# Changing a minibinder against a MarR family transcriptional regulator

The target was a MarR family transcriptional regulator.

Target sequence: MQYDIEQTASYLIYRVGRLLRIRVVQHFAEKGLDISPEQWELLLRIAEKGTPTLGDLADPLANDHPNVTRQVNGLVSLGLAVKTRHPEDRRSHVVSVSPQGQALINEHLPDLIEAKAEFFDGLDQNDVSSLITNLQTILGNLSR

Starting binder sequence: MSKIKKKLIKIFKEIIEAAKNKDLKLLISASRELTKIDKEVKEGDDNDEEVKKLIEILYELIVKIALRLSR

Predicted starting complex, target first:
């Protein structure tokens, strides 16, 4: 059996990630919206957490606090999020989803989740659970 | 209880069932039903604040469950 780089786990993880990102870009572009996949994911994380701080939104594995600040400011400029001072710590801010941001989530989340589910056609729940566990292990190794 | 409120209660039950059974397809169907009702309420002249609040609560619940189930 000859070596095939395109069948390696690392290449497949990279390619799958890239293709998933492209589908989110295409979805919003087809709707005439200039929303990046990173902005979309950040908006969803804000919605899930309620009123997180900027620190709560930073990925500790990626140490990406300056990038998160930039992306939150982008969402605020689009009218999709609101940044206010933390009520108990004036040097920090909390972020919430605006009414317009909530409307965007409500309108687009079902389509994007349905498309994502179709990407996993042919995998049962045990397959997906094992994949998640393995990816989490790899992420942990990469954060060291 | 209005017909709209009865439909919203039905959607809530579907959301809870979807969460219990990890049924993403049922959750997506419930979300689309809710969006249809939301459009009807906005296009109508009904200004029932309780209905609007129920719709917002259901959207928030759908988003939280959808994110959990899709990960």

Every structure and binding outcome I describe was computed, and none was measured.

## R71P

When introduced into the starting binder, R71P greatly improved predicted binding. With arginine as its last residue, the binder could not be placed reliably on the target. Pro71, in the terminal loop, rested against the target's Lys116 and Phe120 and made a backbone hydrogen bond to that lysine. My inference was that a compact, rigid ring suited this spot better than a long, positive side chain. This candidate became the working design.

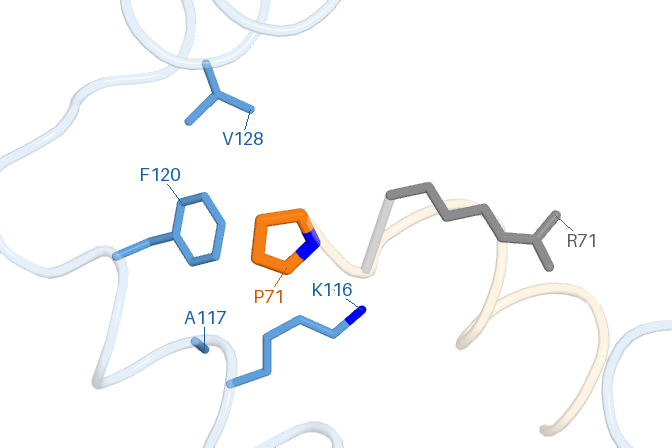
R71P, with the old binder laid onto the new pose, showing the old side chain in gray, the new one in orange, and target residues Lys116, Ala117, Phe120 and Val128 in blue. The close-ups each come from a single predicted structure, whose polar contacts are dashed; the text follows the consensus of the predictions, so the two can differ.

## V63F

V63F appeared beneficial to predicted binding. In the binder's third helix, Val63 had reached only the target's Leu109, while Phe63 also met Ala47, Glu48 and Ile105. The larger ring probably filled a mostly nonpolar hollow. Elsewhere, binder Ser31 gained contact with target Pro110 and binder Pro71 with target Ala117, although binder Leu67 left target Leu44. The change was kept.

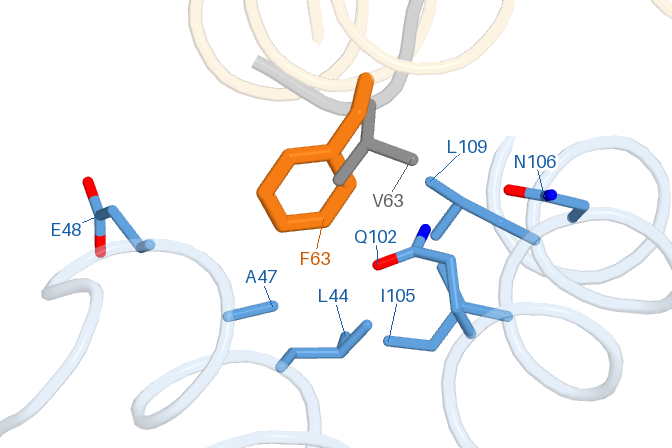
V63F among target residues including Ala47, Glu48, Ile105 and Leu109.

## L67M/S70Q

Following L67M/S70Q, the binder was predicted to bind more strongly. In the third helix, Leu67 had lain against the target's Glu48, whereas Met67 met its Leu109, plausibly a better partner for a greasy side chain. In the terminal loop, Gln70 preserved serine's hydrogen bond to target Lys116 but gave up contact with target Ile113. I could not divide the credit, and both changes went forward.

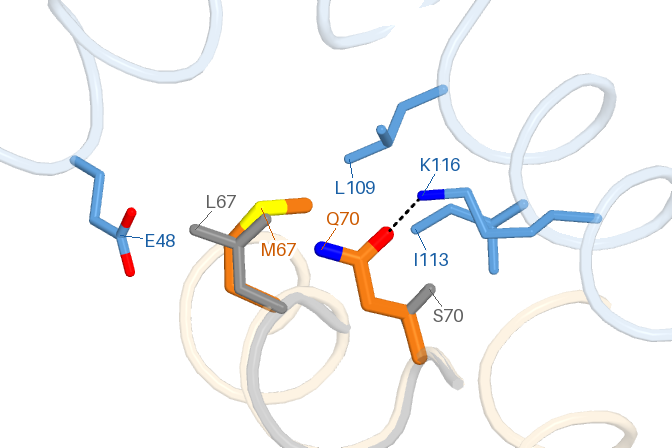
L67M/S70Q with target residues Glu48, Leu109, Ile113 and Lys116.

## I28S/Y59V/P71L

Relative to the working design, I28S/Y59V/P71L made the modelled interaction far weaker. Ser28, in the binder's second helix, kept target Glu114 and added Ile113, and Val59, in the third, stayed on target Asn106. Binder Leu71, however, left the target's Lys116, Ala117 and Phe120 for Gln125 and Val128.

The whole binder shifted: its Lys22 met target Gln125, its Leu24 met target Lys116 and Ala117, and its Met67 lost target Leu109. I suspected the missing proline, though the other changes may have contributed. None was kept.

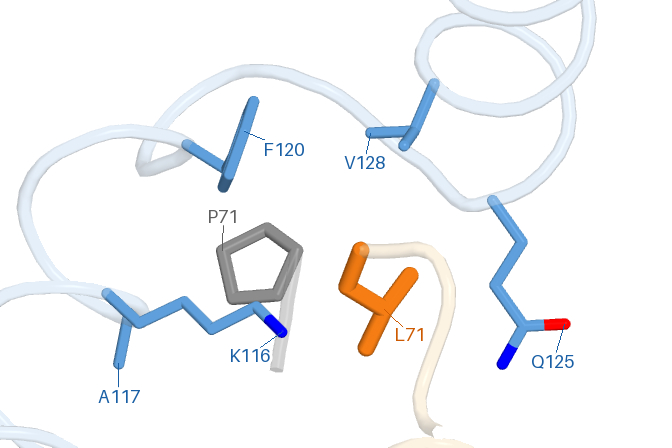
P71L with target residues Lys116, Ala117, Phe120, Gln125 and Val128.

## F63W/P71D

The way I saw it, F63W/P71D was a large loss for predicted binding. The binder's Phe63 and Pro71 had each occupied a largely nonpolar patch, and now no dependable complex emerged. Tryptophan may have been too bulky, and aspartate too polar, but this candidate could not separate those ideas. The working design stood.

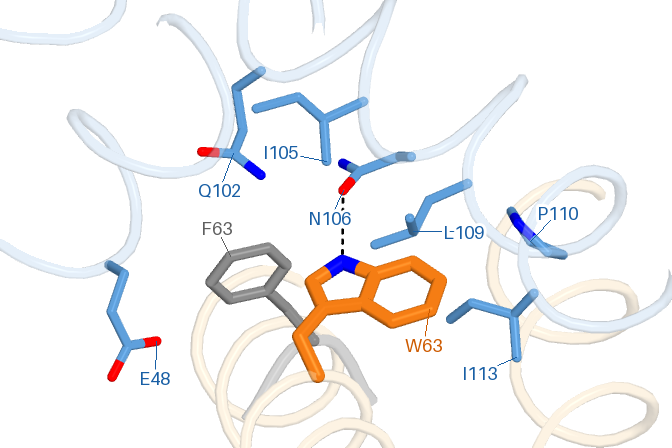
F63W with target residues including Glu48, Ile105 and Leu109.

## Q70P/P71R

Once introduced, Q70P/P71R severely impaired predicted binding. Binder Pro70 lost glutamine's hydrogen bond to target Lys116 and only grazed Val128. Binder Arg71 hydrogen-bonded to the backbone of target Leu123, abandoning the patch around Phe120, while binder Phe63 picked up target Leu44. Apparently, a proline one position earlier could not stand in for the terminal one. The pair was dropped.

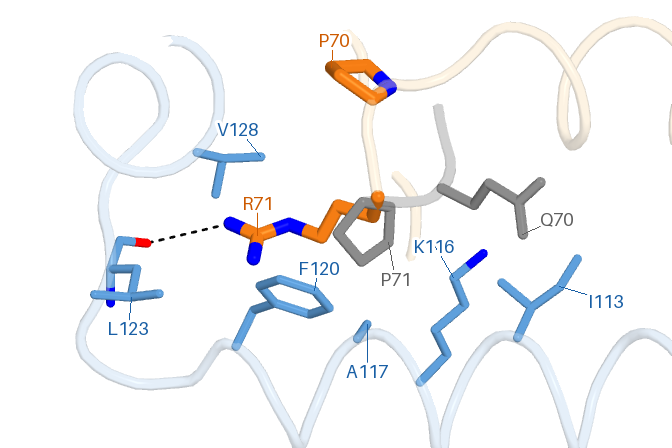
Q70P/P71R with target residues including Lys116, Phe120, Leu123 and Val128.

## E60Q

E60Q appeared inconsequential for predicted binding. Glu60, in the binder's third helix, had no lasting partner on the target, and Gln60 merely brushed the target's Gln102. Removing a negative charge at the rim seemed to matter little, and the working design retained glutamate.

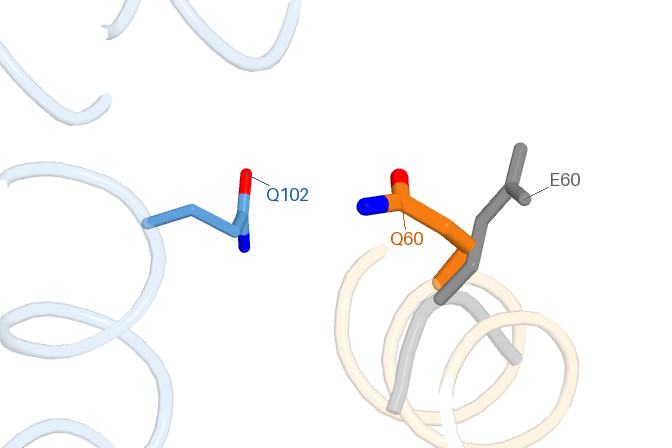
E60Q beside target residue Gln102.

## I4A/Y59H

Following I4A/Y59H, the binder was expected to bind about as strongly as before. Position 4, in its first helix, did not engage the target with either side chain. Binder His59 leaned on target Asn106 just as tyrosine had, suggesting that a smaller ring could do the same job. Neither change was carried forward.

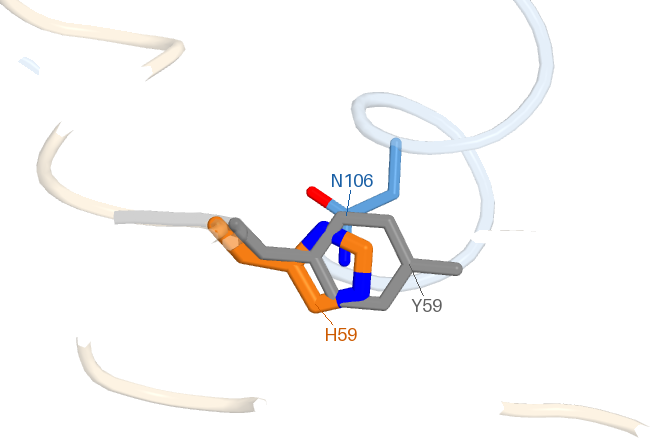
Y59H beside target residue Asn106.

## Y59F

Relative to the working design, Y59F made the computed interaction neither appreciably stronger nor weaker. This change removed only the tyrosine hydroxyl, and binder Phe59 still lay against target Asn106. I took the hydroxyl to be dispensable, though the working design kept its tyrosine.

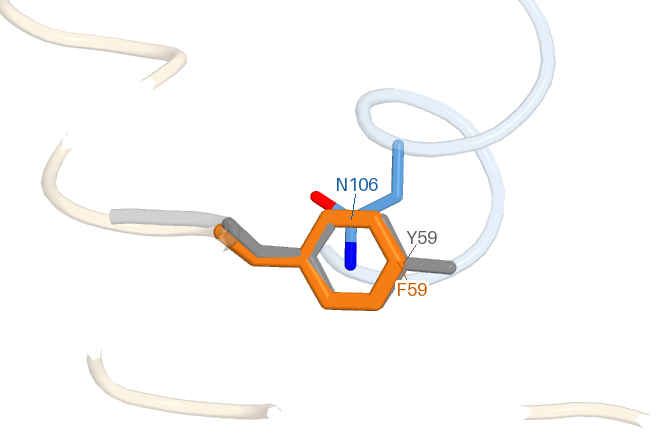
Y59F beside target residue Asn106.

## K22S

As I saw it, K22S was a non-event for predicted binding. Lys22, in a binder loop, had only skimmed the target's Gln125, and the shorter serine made no persistent contact. So faint a touch was probably worth little. The lysine stayed.

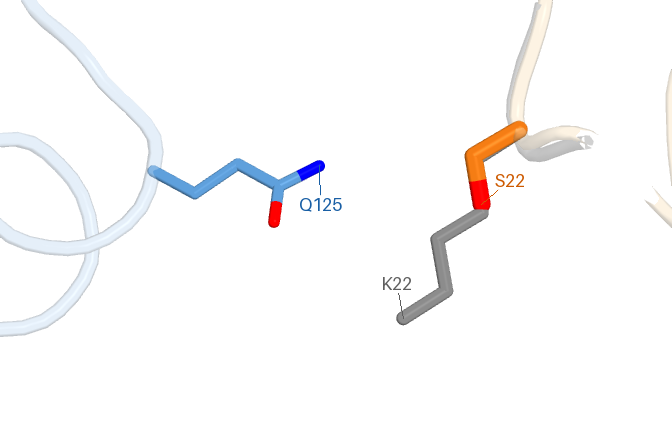
K22S near target residue Gln125.

## P71D

When introduced alone, P71D impaired predicted binding. Binder Asp71 gave up the target's Lys116, Ala117 and Phe120 for a glancing contact with Ile132. A charged group is costly to bury, and aspartate also lacks proline's rigidity, so either could have explained the loss. The damage was smaller than with F63W/P71D, suggesting that tryptophan had added harm there. The proline remained.

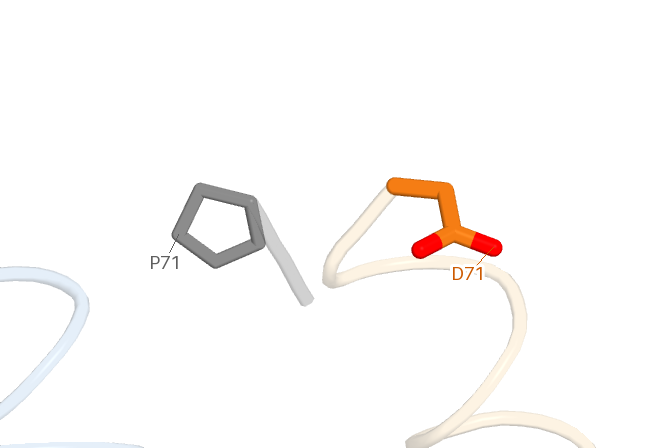
P71D, with the old binder laid onto the new pose and no target residue near enough to be drawn.

## Q70V

Q70V appeared to make little difference to modelled binding. Binder Val70 traded the hydrogen bond to target Lys116 for nonpolar contact with that lysine and Ile113. Meanwhile, the binder's Leu24, Phe63 and Pro71 lost touch with the target's Ile113, Leu109 and Lys116, respectively. Perhaps the new packing offset those losses, and the hydrogen bond did not seem essential. Glutamine was retained.

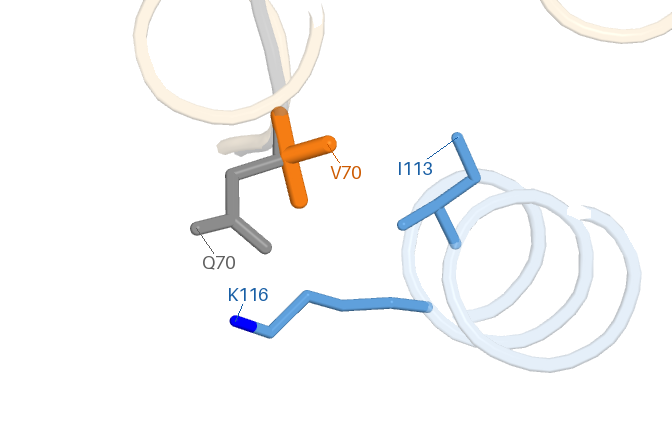
Q70V with target residues Ile113 and Lys116.

## K22S/F63M/A66I

Following K22S/F63M/A66I, the binder was predicted to bind more weakly. Its Met63 reached the target's Leu44 and Ala47 but let go of Glu48, Ile105 and Leu109. Ile66, also in the third helix, settled against target Leu109 and Ile113, which alanine had scarcely reached. Binder Ser22 again lost the light touch on target Gln125, which had been harmless alone. The missing aromatic ring was my leading suspect, though I could not clear the isoleucine. The candidate was set aside.

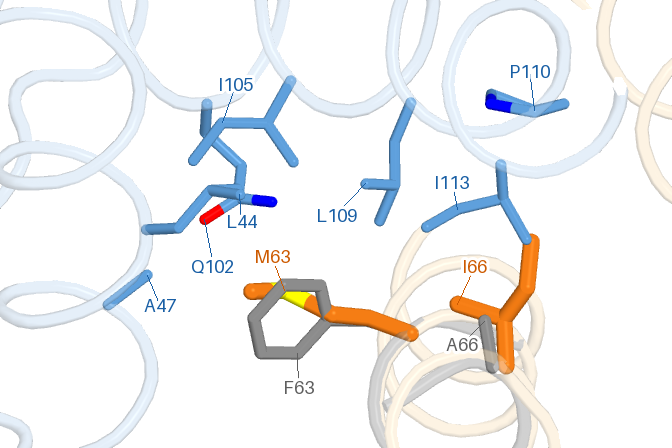
F63M/A66I with target residues including Leu44, Ala47, Ile105, Leu109 and Ile113.

## I28M/M67E/P71E

Compared with the working design, I28M/M67E/P71E made the predicted interaction much weaker. Binder Ile28 had touched target Glu114, binder Met67 target Leu109, and binder Pro71 the patch around target Phe120. Afterward, the binder's placement was too uncertain to read contacts from. Putting negative charges against nonpolar surfaces was a plausible cause, but no change was isolated, and none was kept.

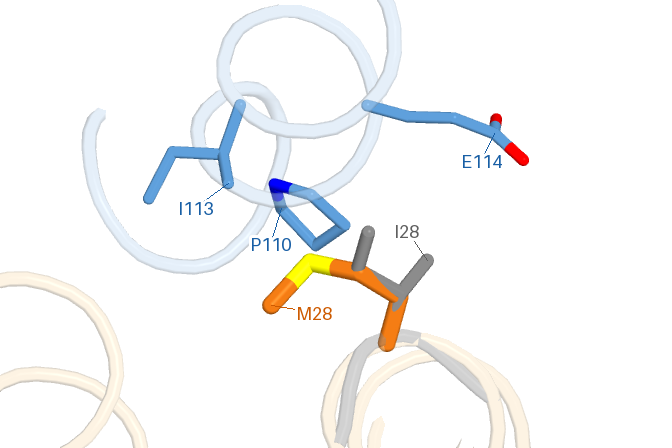
I28M, with the candidate laid onto the earlier design's pose, beside target residues Pro110, Ile113 and Glu114.

## R32L/F63W/A66V

To my eye, R32L/F63W/A66V was a heavy loss for computed binding. Arg32, in the binder's second helix, had formed salt bridges with the target's Asp111 and Glu114, which leucine cannot make. The other changes enlarged side chains near target Leu109, and, as with the earlier tryptophan candidate, no trustworthy arrangement emerged. Lost charge pairing, crowding or both could have been responsible. The working design was unchanged.

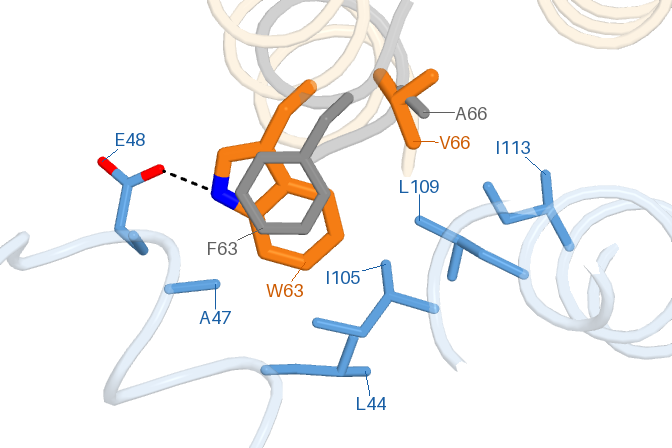
F63W/A66V with target residues including Ala47, Glu48, Ile105, Leu109 and Ile113.

## K22L/A66Q/M67F

When introduced together, K22L/A66Q/M67F greatly impaired expected binding. Binder Gln66 set a polar side chain against the target's nonpolar Leu109 and Ile113, while binder Phe67 lost methionine's contact with Leu109 and found no replacement. The binder's Leu22 made no lasting contact, and its Pro71 slipped off target Lys116. I read this as a poorer match along the third helix, without blaming any single change. The candidate was discarded.

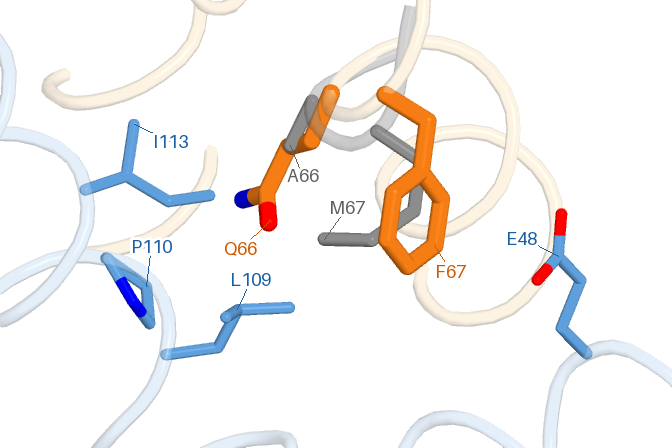
A66Q/M67F with target residues Glu48, Leu109, Pro110 and Ile113.

## I4P/I16E/T35L

I4P/I16E/T35L appeared beneficial to predicted binding. In the binder's second helix, Thr35 had hardly reached target Asn106, whereas the longer Leu35 lay against both Asn106 and Glu107. Positions 4 and 16, in the first helix, had no consistent target contact before or after. Leucine offered the most visible explanation, but I could not exclude indirect effects from the other changes. All three were kept.

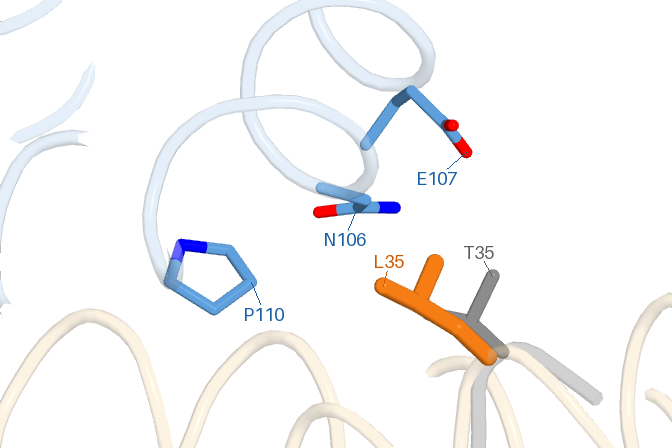
T35L with target residues Asn106, Glu107 and Pro110.

## I4P/I16E/T35L/V63F/L67M/S70Q/R71P

That candidate was the best overall, with a confidently modelled interface and far better predicted binding than the starting binder.

Final binder sequence: MSKPKKKLIKIFKEIEEAAKNKDLKLLISASRELLKIDKEVKEGDDNDEEVKKLIEILYELIFKIAMRLQP

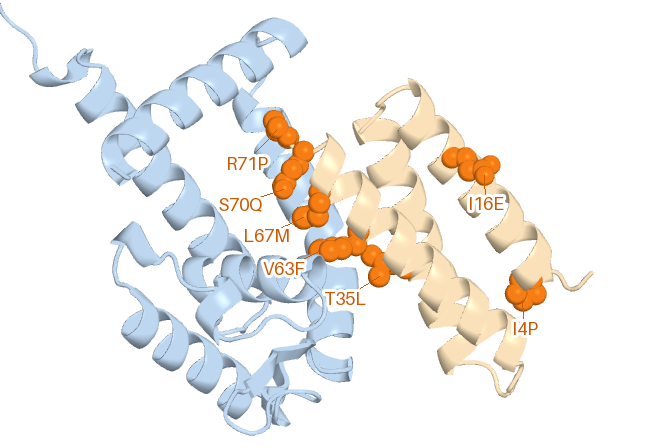
The whole final complex, with the target in pale blue, the binder in pale orange, and side chains that differ from the start as orange spheres.

So what did this target want from a binder? The predictions most clearly favored proline at binder position 71, against the target's Lys116, Ala117 and Phe120, and phenylalanine at 63, against its Ala47, Glu48, Ile105 and Leu109. Each helped as a single change.

Around them, the favored design placed Met67 on target Leu109 and Leu35 on target Asn106 and Glu107, and paired Arg32 with the target's acidic Asp111 and Glu114, although these positions were only varied alongside others. The binder's Leu24, Ile28 and Ser31 covered the target's Pro110, Ile113 and Glu114 between them. There was more freedom at binder position 70, which accepted glutamine or valine, at 59, which accepted several aromatic rings, and at the peripheral 22 and 60.

The predictions argued against replacing the terminal proline, whether with a charged residue or with leucine. On the less direct evidence of combined changes, they also disfavored tryptophan or methionine at binder position 63, glutamate or phenylalanine at 67, enlarging the alanine at 66, and giving up the arginine at 32.